Q: A methionine in a loop, set among helices rich in histidine and arginine, marks this site on an AraC family transcriptional regulator from Gammaproteobacteria.

The target sequence is: MHDAVLQCPKHATSLSQHQEGQSEQWINQLLHYIDQHLHEEICLEQLAERHAMSVSNLQRKFKTRLNMTIAHYIRHRRLQLARQQLERGLVTITEAAYEAGYLHPSNFTAAFKKAFGISPQAFVELKQAG

The starting minibinder, 69 residues long, is: PKLFESEDDLEAYVRRVLAGDPDLRDLVEAQETVRAYEKKHGPPSPEIYILLTHLSEAAYEERKRLAAQ

Modelled complex:
């Protein structure tokens, strides 16, 4: 749910003359920062501070602009990187899970299958066969 | 899958797929198209990865819907 019939649009209550979503630079900078730091812990407080926003405001603007949460984007990017490493034979499935930030490989398996429609085991087998 | 030579053309294609009420086949083909571009040209910009995330979510929802039939 959440779609067109759900809510009446709210009027802008701000006296500001800003256009919402006016600068693409903040989003491009944020996405590049995330992509450069995928292998380490990403602190939402530090991200918000870098963009002169509260954590709540940063997350709201990200969700509004990109229709997903920051956490969801980070998780998916880590899964995409894990998929590439598995495809290249650079890591085991267990190693890919830990590098993607999963403490339990079974959770990685579920997330990988949700994201890509195929388990990591089947994916590796498919790439070895091809 | 299609092989685009420019990232702008890839982006336009994926946005059209997402906007066009795609079935599972359309979604999987778009995901494969992004991956083919990545293999040929290297990692695209983060905007393409945002679109790939949306493709994956849509594909998951479609698989879930089909499994409930």
């Amino acid at each position: 749910m959440h779609d067109a019939v759900l809510q009446c649009p709210k009027h802008a209550t701000s006296l500001s003359q800003h256009q919402e979503g006016q600068s693409e630079q903040w989003i491009n900078q944020l996405l590049h920062y995330i992509d450069q730091h995928l292998h380490e812990e990403i602190c939402l407080e530090q991200l918000a501070e870098r963009h002169a926003m509260s954590v709540s405001n940063l997350q709201r603007k990200f969700k509004t602009r990109l229709n997903m949460t920051i956490a969801h984007y980070i998780r998916h990017r880590r899964l995409q990187l894990a998929r590439q490493q598995l495809e290249r034979g650079l890591v085991t499935i267990t190693e890919a899970a830990y590098e993607a930030g999963y403490l339990h490989p079974s959770n990685f398996t579920a997330a990988f299958k949700k994201a890509f429609g195929i388990s990591p085991q089947a994916f590796v087998e498919l790439k070895q066969a091809g | 899958p299609k092989l685009f030579e420019s990232e702008d053309d890839l982006e336009a294609y994926v946005r059209r797929v997402l906007a066009g009420d795609p079935d599972l086949r359309d979604l999987v083909e778009a995901q494969e198209t992004v991956r083919a571009y990545e293999k040929k040209h290297g990692p695209p910009s983060p905007e393409i990865y945002i679109l790939l995330t949306h493709l994956s979510e849509a594909a998951y929802e479609e698989r879930k819907r089909l499994a409930a039939q």

How are its variants judged?

A: Each is compared with the parent sequence, meaning the best design so far. All structures and all gains or losses in binding are computed, and none is confirmed by experiment.

Q: In binder helix 3, P46 rests against target L31 and H32. What does P46Y do?

A: It is predicted to destabilize the complex greatly. No reliable binding arrangement emerges, perhaps because tyrosine is too bulky here.

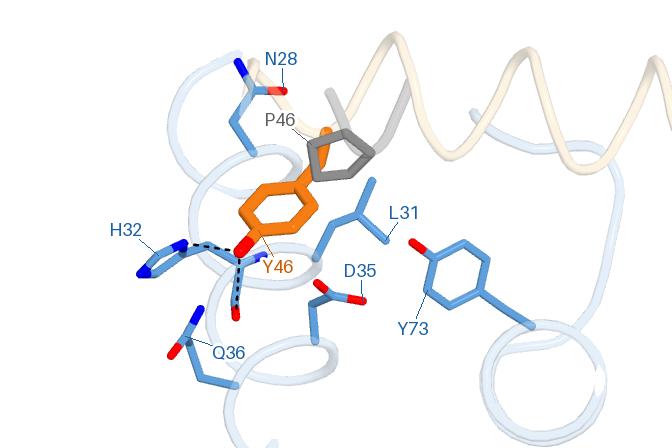
P46Y near target L31, H32 and D35, with the old side chain gray, the new one orange and target residues blue. Only one of the repeated predictions is pictured each time, with dashes for its possible hydrogen bonds; the text goes by what most predictions agree on, which may be fewer bonds.

Q: Next door, binder E47 only grazes target N28. What about E47D?

A: The variant is far less likely to bind, by the model, and cannot be placed with confidence. So slight a contact doesn't explain that, though aspartate generally suits helices less well.

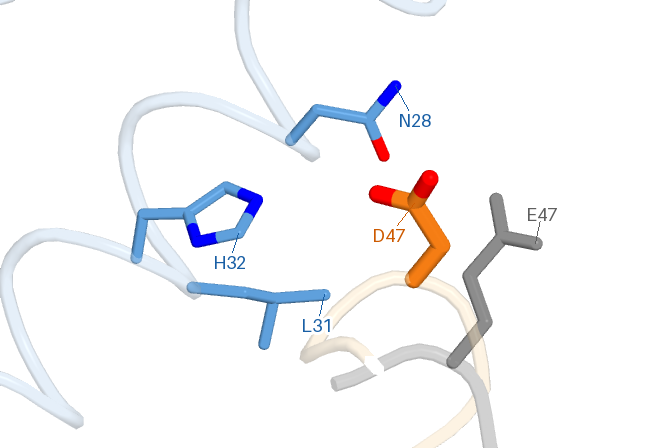
E47D, overlaid on the parent's pose, near target N28, L31 and H32.

Q: Farther along helix 3, R63 lies against target loop residue G117. How does R63S fare?

A: The modelled interface deteriorates sharply, leaving no dependable pose. Serine lacks both the length and the charge of arginine, and either may matter.

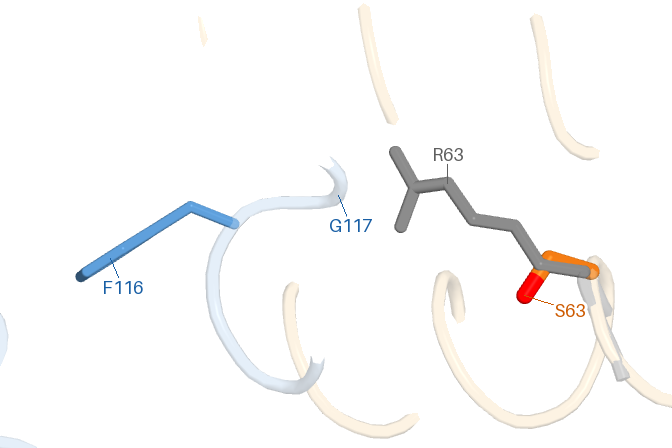
R63S, overlaid on the parent's pose, near target F116 and G117.

Q: Binder T53, in mid-helix, touches target M68 and hydrogen-bonds to H76. And T53W?

A: Predicted binding is essentially unchanged, so threonine stays. Tryptophan meets target M68, H72 and H76, bonding to H76 through its backbone. Binder E57 gains a salt bridge to target K114, but binder S56 loses its bond to H76 and some packing disappears elsewhere, so the changes may cancel.

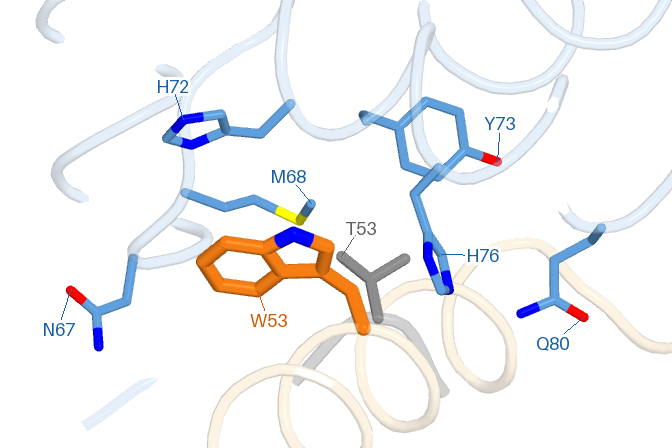
T53W among target M68, H72, Y73 and H76.

Q: R35, in binder helix 2, presses against the like-charged target R83, while binder Y60 leans on target K114. What comes of R35K+Y60L?

A: Together they are predicted to destabilize the complex severely. No trustworthy pose remains, and neither swap can be blamed alone.

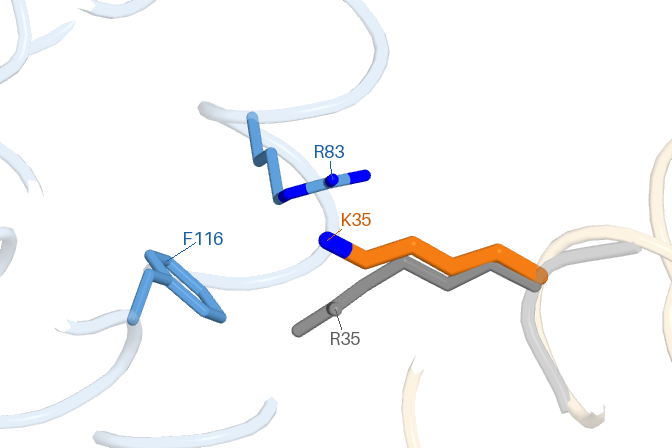
R35K, overlaid on the parent's pose, near target R83 and F116.

Q: What if R63E reverses the binder's charge beside target G117?

A: By the model, binding becomes much less likely, with no settled placement. As with serine, the loss of arginine's reach or positive charge may be responsible.

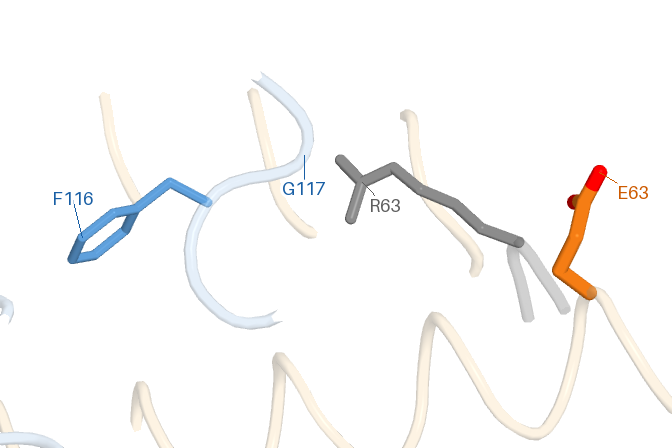
R63E, overlaid on the parent's pose, near target F116 and G117.

Q: I50, in binder helix 3, nestles among target L31, L66, M68 and Y73. What does I50V do?

A: The modelled interface improves, and this variant becomes the parent sequence. Valine keeps L31, L66 and Y73 but gives up M68, suggesting that a smaller nonpolar side chain fits this hydrophobic patch more comfortably.

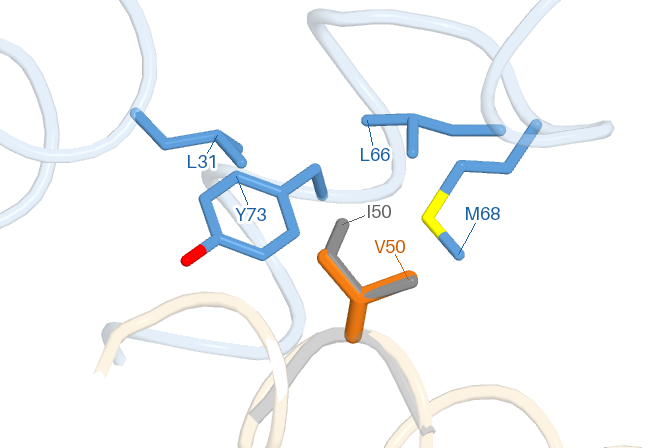
I50V among target L31, L66, M68 and Y73.

Q: E38, in binder helix 2, touches and hydrogen-bonds to target Q84. What about E38T?

A: A large destabilization of the complex is predicted, and the binder's position becomes uncertain. Threonine probably cannot span the distance to Q84.

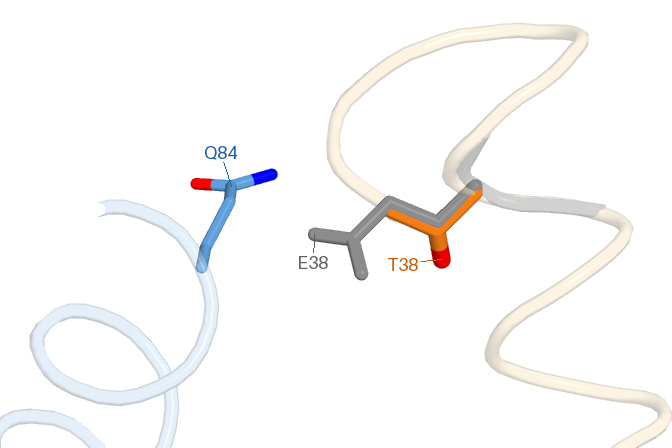
E38T, overlaid on the parent's pose, near target Q84.

Q: R35D+E38S changes the binder residues facing target R83 and Q84. What happens?

A: The modelled interface deteriorates badly. The new aspartate forms a salt bridge with R83 but sits near the target's negative E87, and the serine makes no steady contact. Repulsion, the lost Q84 bond, or both may outweigh the bridge.

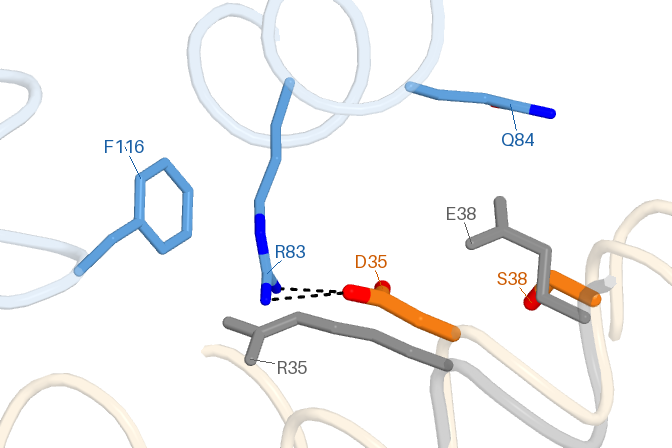
R35D+E38S beside target R83, Q84 and F116.

Q: In this parent sequence, binder P46 contacts target L31, H32 and D35. How does P46W do?

A: It is far less likely to bind, by the model. Tryptophan still touches L31 and H32, but the binder shifts, losing the bond from E38 to target Q84 and the contact from H54 to target N67. As with tyrosine, bulk seems the problem.

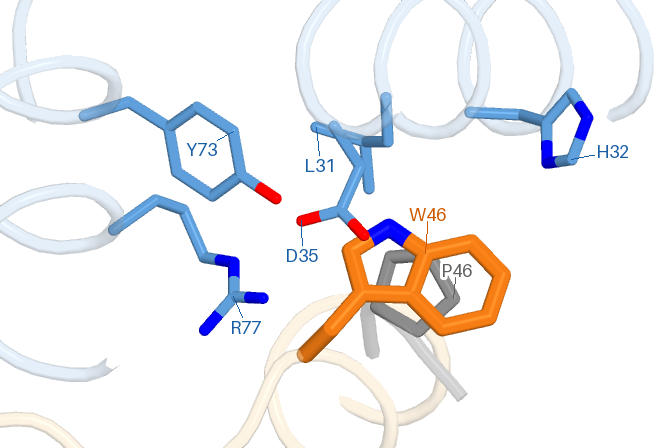
P46W near target L31, H32, D35, Y73 and R77.

Q: Binder R63 now only skims target F116 and G117. What does R63Y do?

A: This swap is predicted to destabilize the complex heavily, and no convincing arrangement appears. Such faint contacts don't account for it, although serine, glutamate and tyrosine all remove a positive charge.

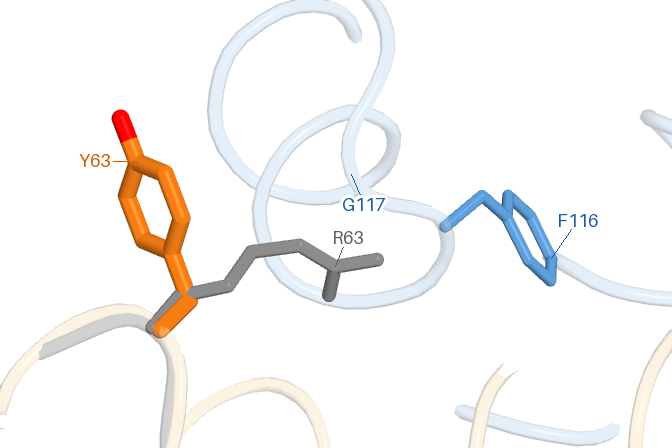
R63Y, overlaid on the parent's pose, near target F116 and G117.

Q: K39, in binder helix 2, just brushes target E87. What about K39R+P46S, which also replaces the proline beside target L31, H32 and D35?

A: The pair is predicted to stabilize the complex, and both swaps carry forward. R39 forms a salt bridge with target E87, while S46 touches target L31 and hydrogen-bonds to target D35. Binder E32 also pairs with target R83, though binder S56 loses its bond to the target's A115 backbone. The new polar contacts plausibly help, but the credit cannot be divided.

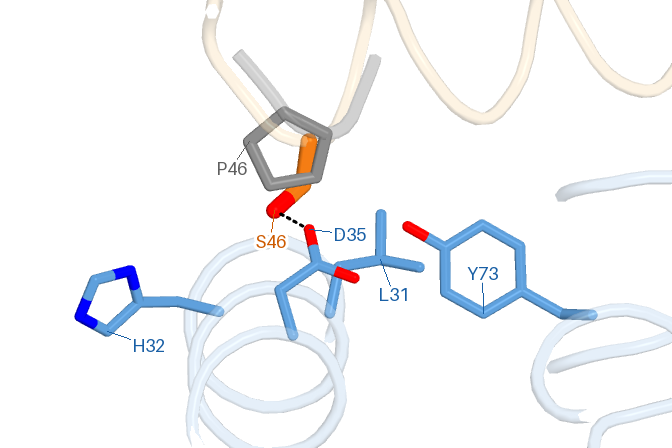
P46S near target L31, H32, D35 and Y73.

Q: Y49, in binder helix 3, lies against target R77. How does Y49Q fare?

A: The modelled interface deteriorates markedly. Glutamine still reaches R77, but a hydrogen bond from binder T53 to target Q80 disappears. A flat aromatic ring probably supports the arginine better than a flexible amide does.

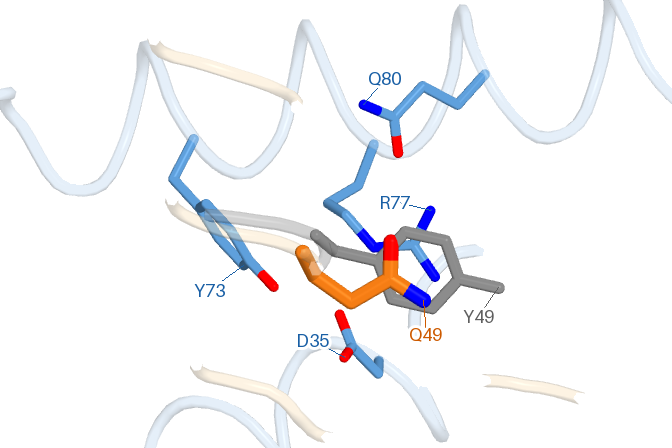
Y49Q near target D35, Y73, R77 and Q80.

Q: Binder S46 touches target L31 and bonds to target D35. And S46Q?

A: By the model, this variant is much less likely to bind. Glutamine keeps both contacts, and binder S56 even regains its bond to the target's A115 backbone, so the contacts don't explain the drop. The position may simply favor small residues.

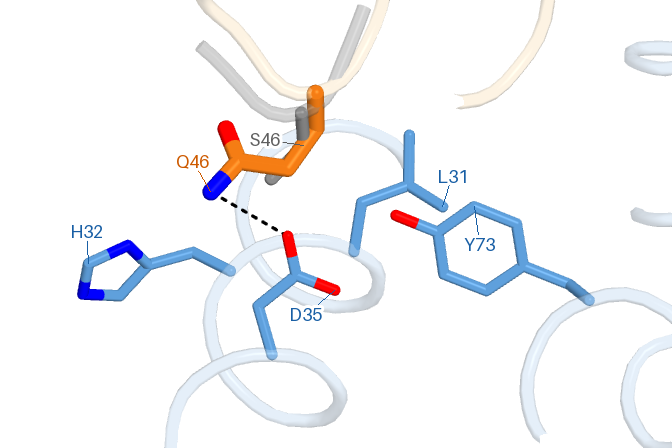
S46Q near target L31, H32, D35 and Y73.

Q: What about V50T, where the binder's valine meets target L31, L66 and Y73?

A: It is predicted to destabilize the complex strongly, with no reliable placement. Threonine has nearly valine's shape, so the likely cost is burying a hydroxyl in a hydrophobic patch.

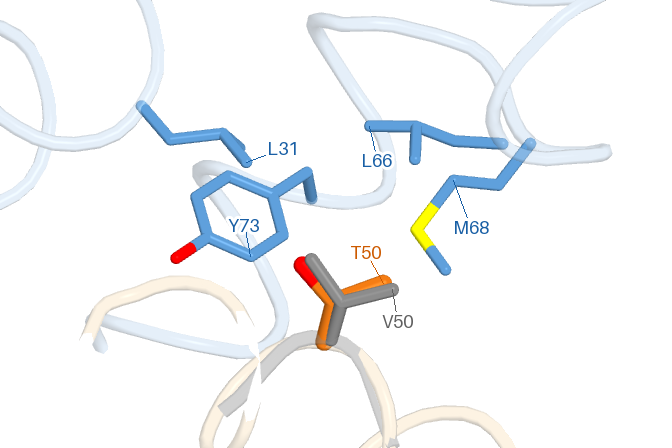
V50T, overlaid on the parent's pose, among target L31, L66, M68 and Y73.

Q: Binder R35 still sits against target R83. What comes of R35F?

A: The modelled interface improves, and the swap joins the parent sequence. Phenylalanine lies against target R83 and F116. Binder Q31 and S56 both gain bonds to the target's A115 backbone, although binder R39 now comes near the like-charged R83. An uncharged ring probably relieves the repulsion at this position while adding nonpolar contact.

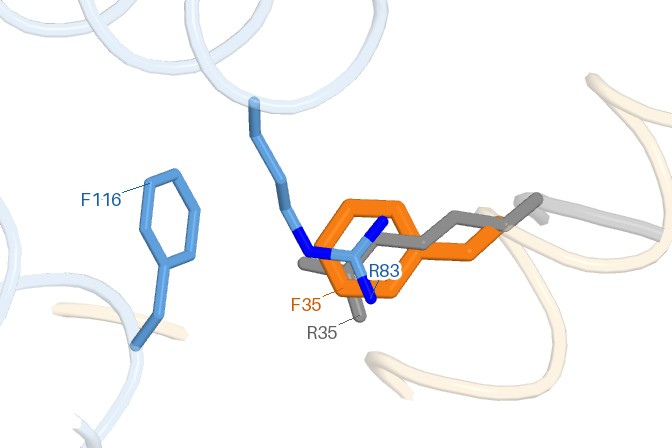
R35F beside target R83 and F116.

Q: In binder helix 3, H54 bonds to the target's L66 backbone and touches N67 and M68, while E57 bonds to target H72. What does H54N+E57D do?

A: Predicted binding stays about level, and neither swap is kept. D57 still touches and bonds to H72, whereas N54 only grazes L66 and M68. The histidine's contacts may contribute little, though the two swaps could also offset each other.

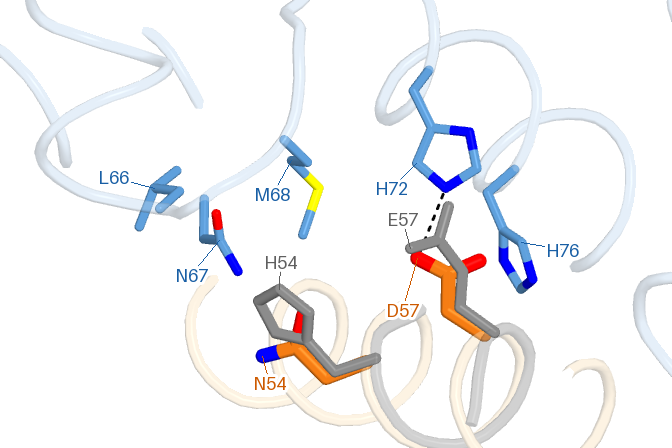
H54N+E57D near target L66, N67, M68 and H72.

Q: Back at the binder serine beside target L31 and D35, how does S46D fare?

A: Binding is far less likely, by the model, and the pose is left undetermined. Aspartate would put a negative charge next to target D35, probably turning a hydrogen bond into repulsion.

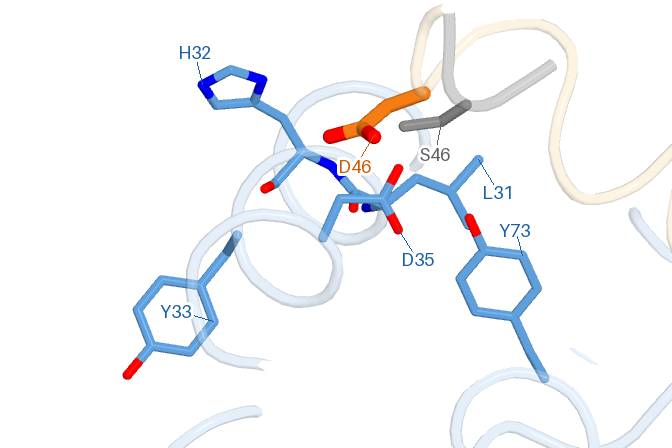
S46D, overlaid on the parent's pose, near target L31, H32 and D35.

Q: Y60, in binder helix 3, rests on target K114. What about Y60R?

A: The modelled interface deteriorates greatly, and the binder finds no dependable position. A ring can lie along a lysine's hydrocarbon stem, whereas arginine probably repels its charged tip.

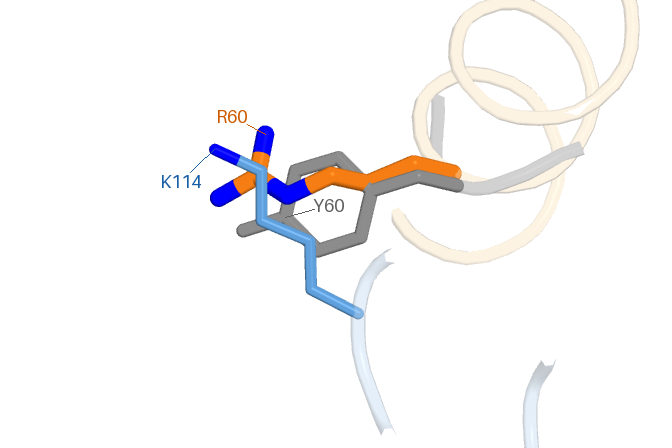
Y60R, overlaid on the parent's pose, near target K114.

Q: Which design ranks best overall?

A: The one carrying R35F+K39R+P46S+I50V. By the model, it is far more likely to bind than the start, and its interface is predicted with confidence.

Its sequence is: PKLFESEDDLEAYVRRVLAGDPDLRDLVEAQETVFAYERKHGPPSSEIYVLLTHLSEAAYEERKRLAAQ

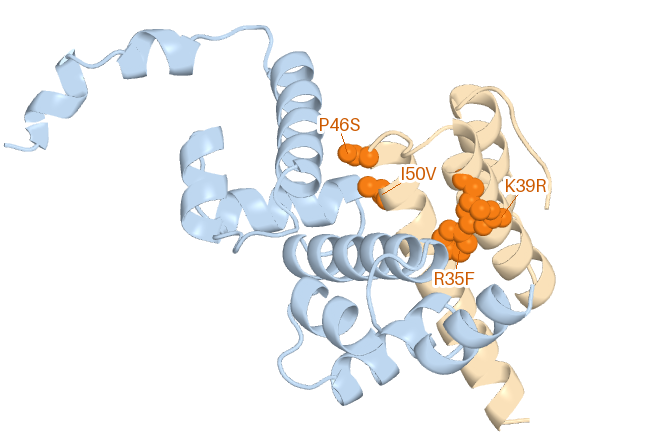
The whole final complex, with the target pale blue, the binder pale orange and the side chains that differ from the start as orange spheres.

Q: What does this target want from a binder?

A: Along binder helix 3, the predictions favor a small nonpolar residue at 50 for target L31, L66 and Y73, and a small uncharged one at 46, where serine can bond to target D35. They prefer tyrosines at 49 and 60, against target R77 and K114. Binder E47 and R63 are best retained, for reasons their contacts leave unclear, while 53, 54 and 57 tolerate the swaps tried.

On helix 2, they favor an aromatic ring at 35 against target R83 and F116. Arginine at 39 pairs with target E87, though it is judged only alongside P46S. Glutamate at 38 fares better than threonine, even though its bond to target Q84 is not among the final contacts.

The predictions argue against bulk or negative charge at binder position 46, a polar group at 50, and positive side chains pressed against target R83 or K114.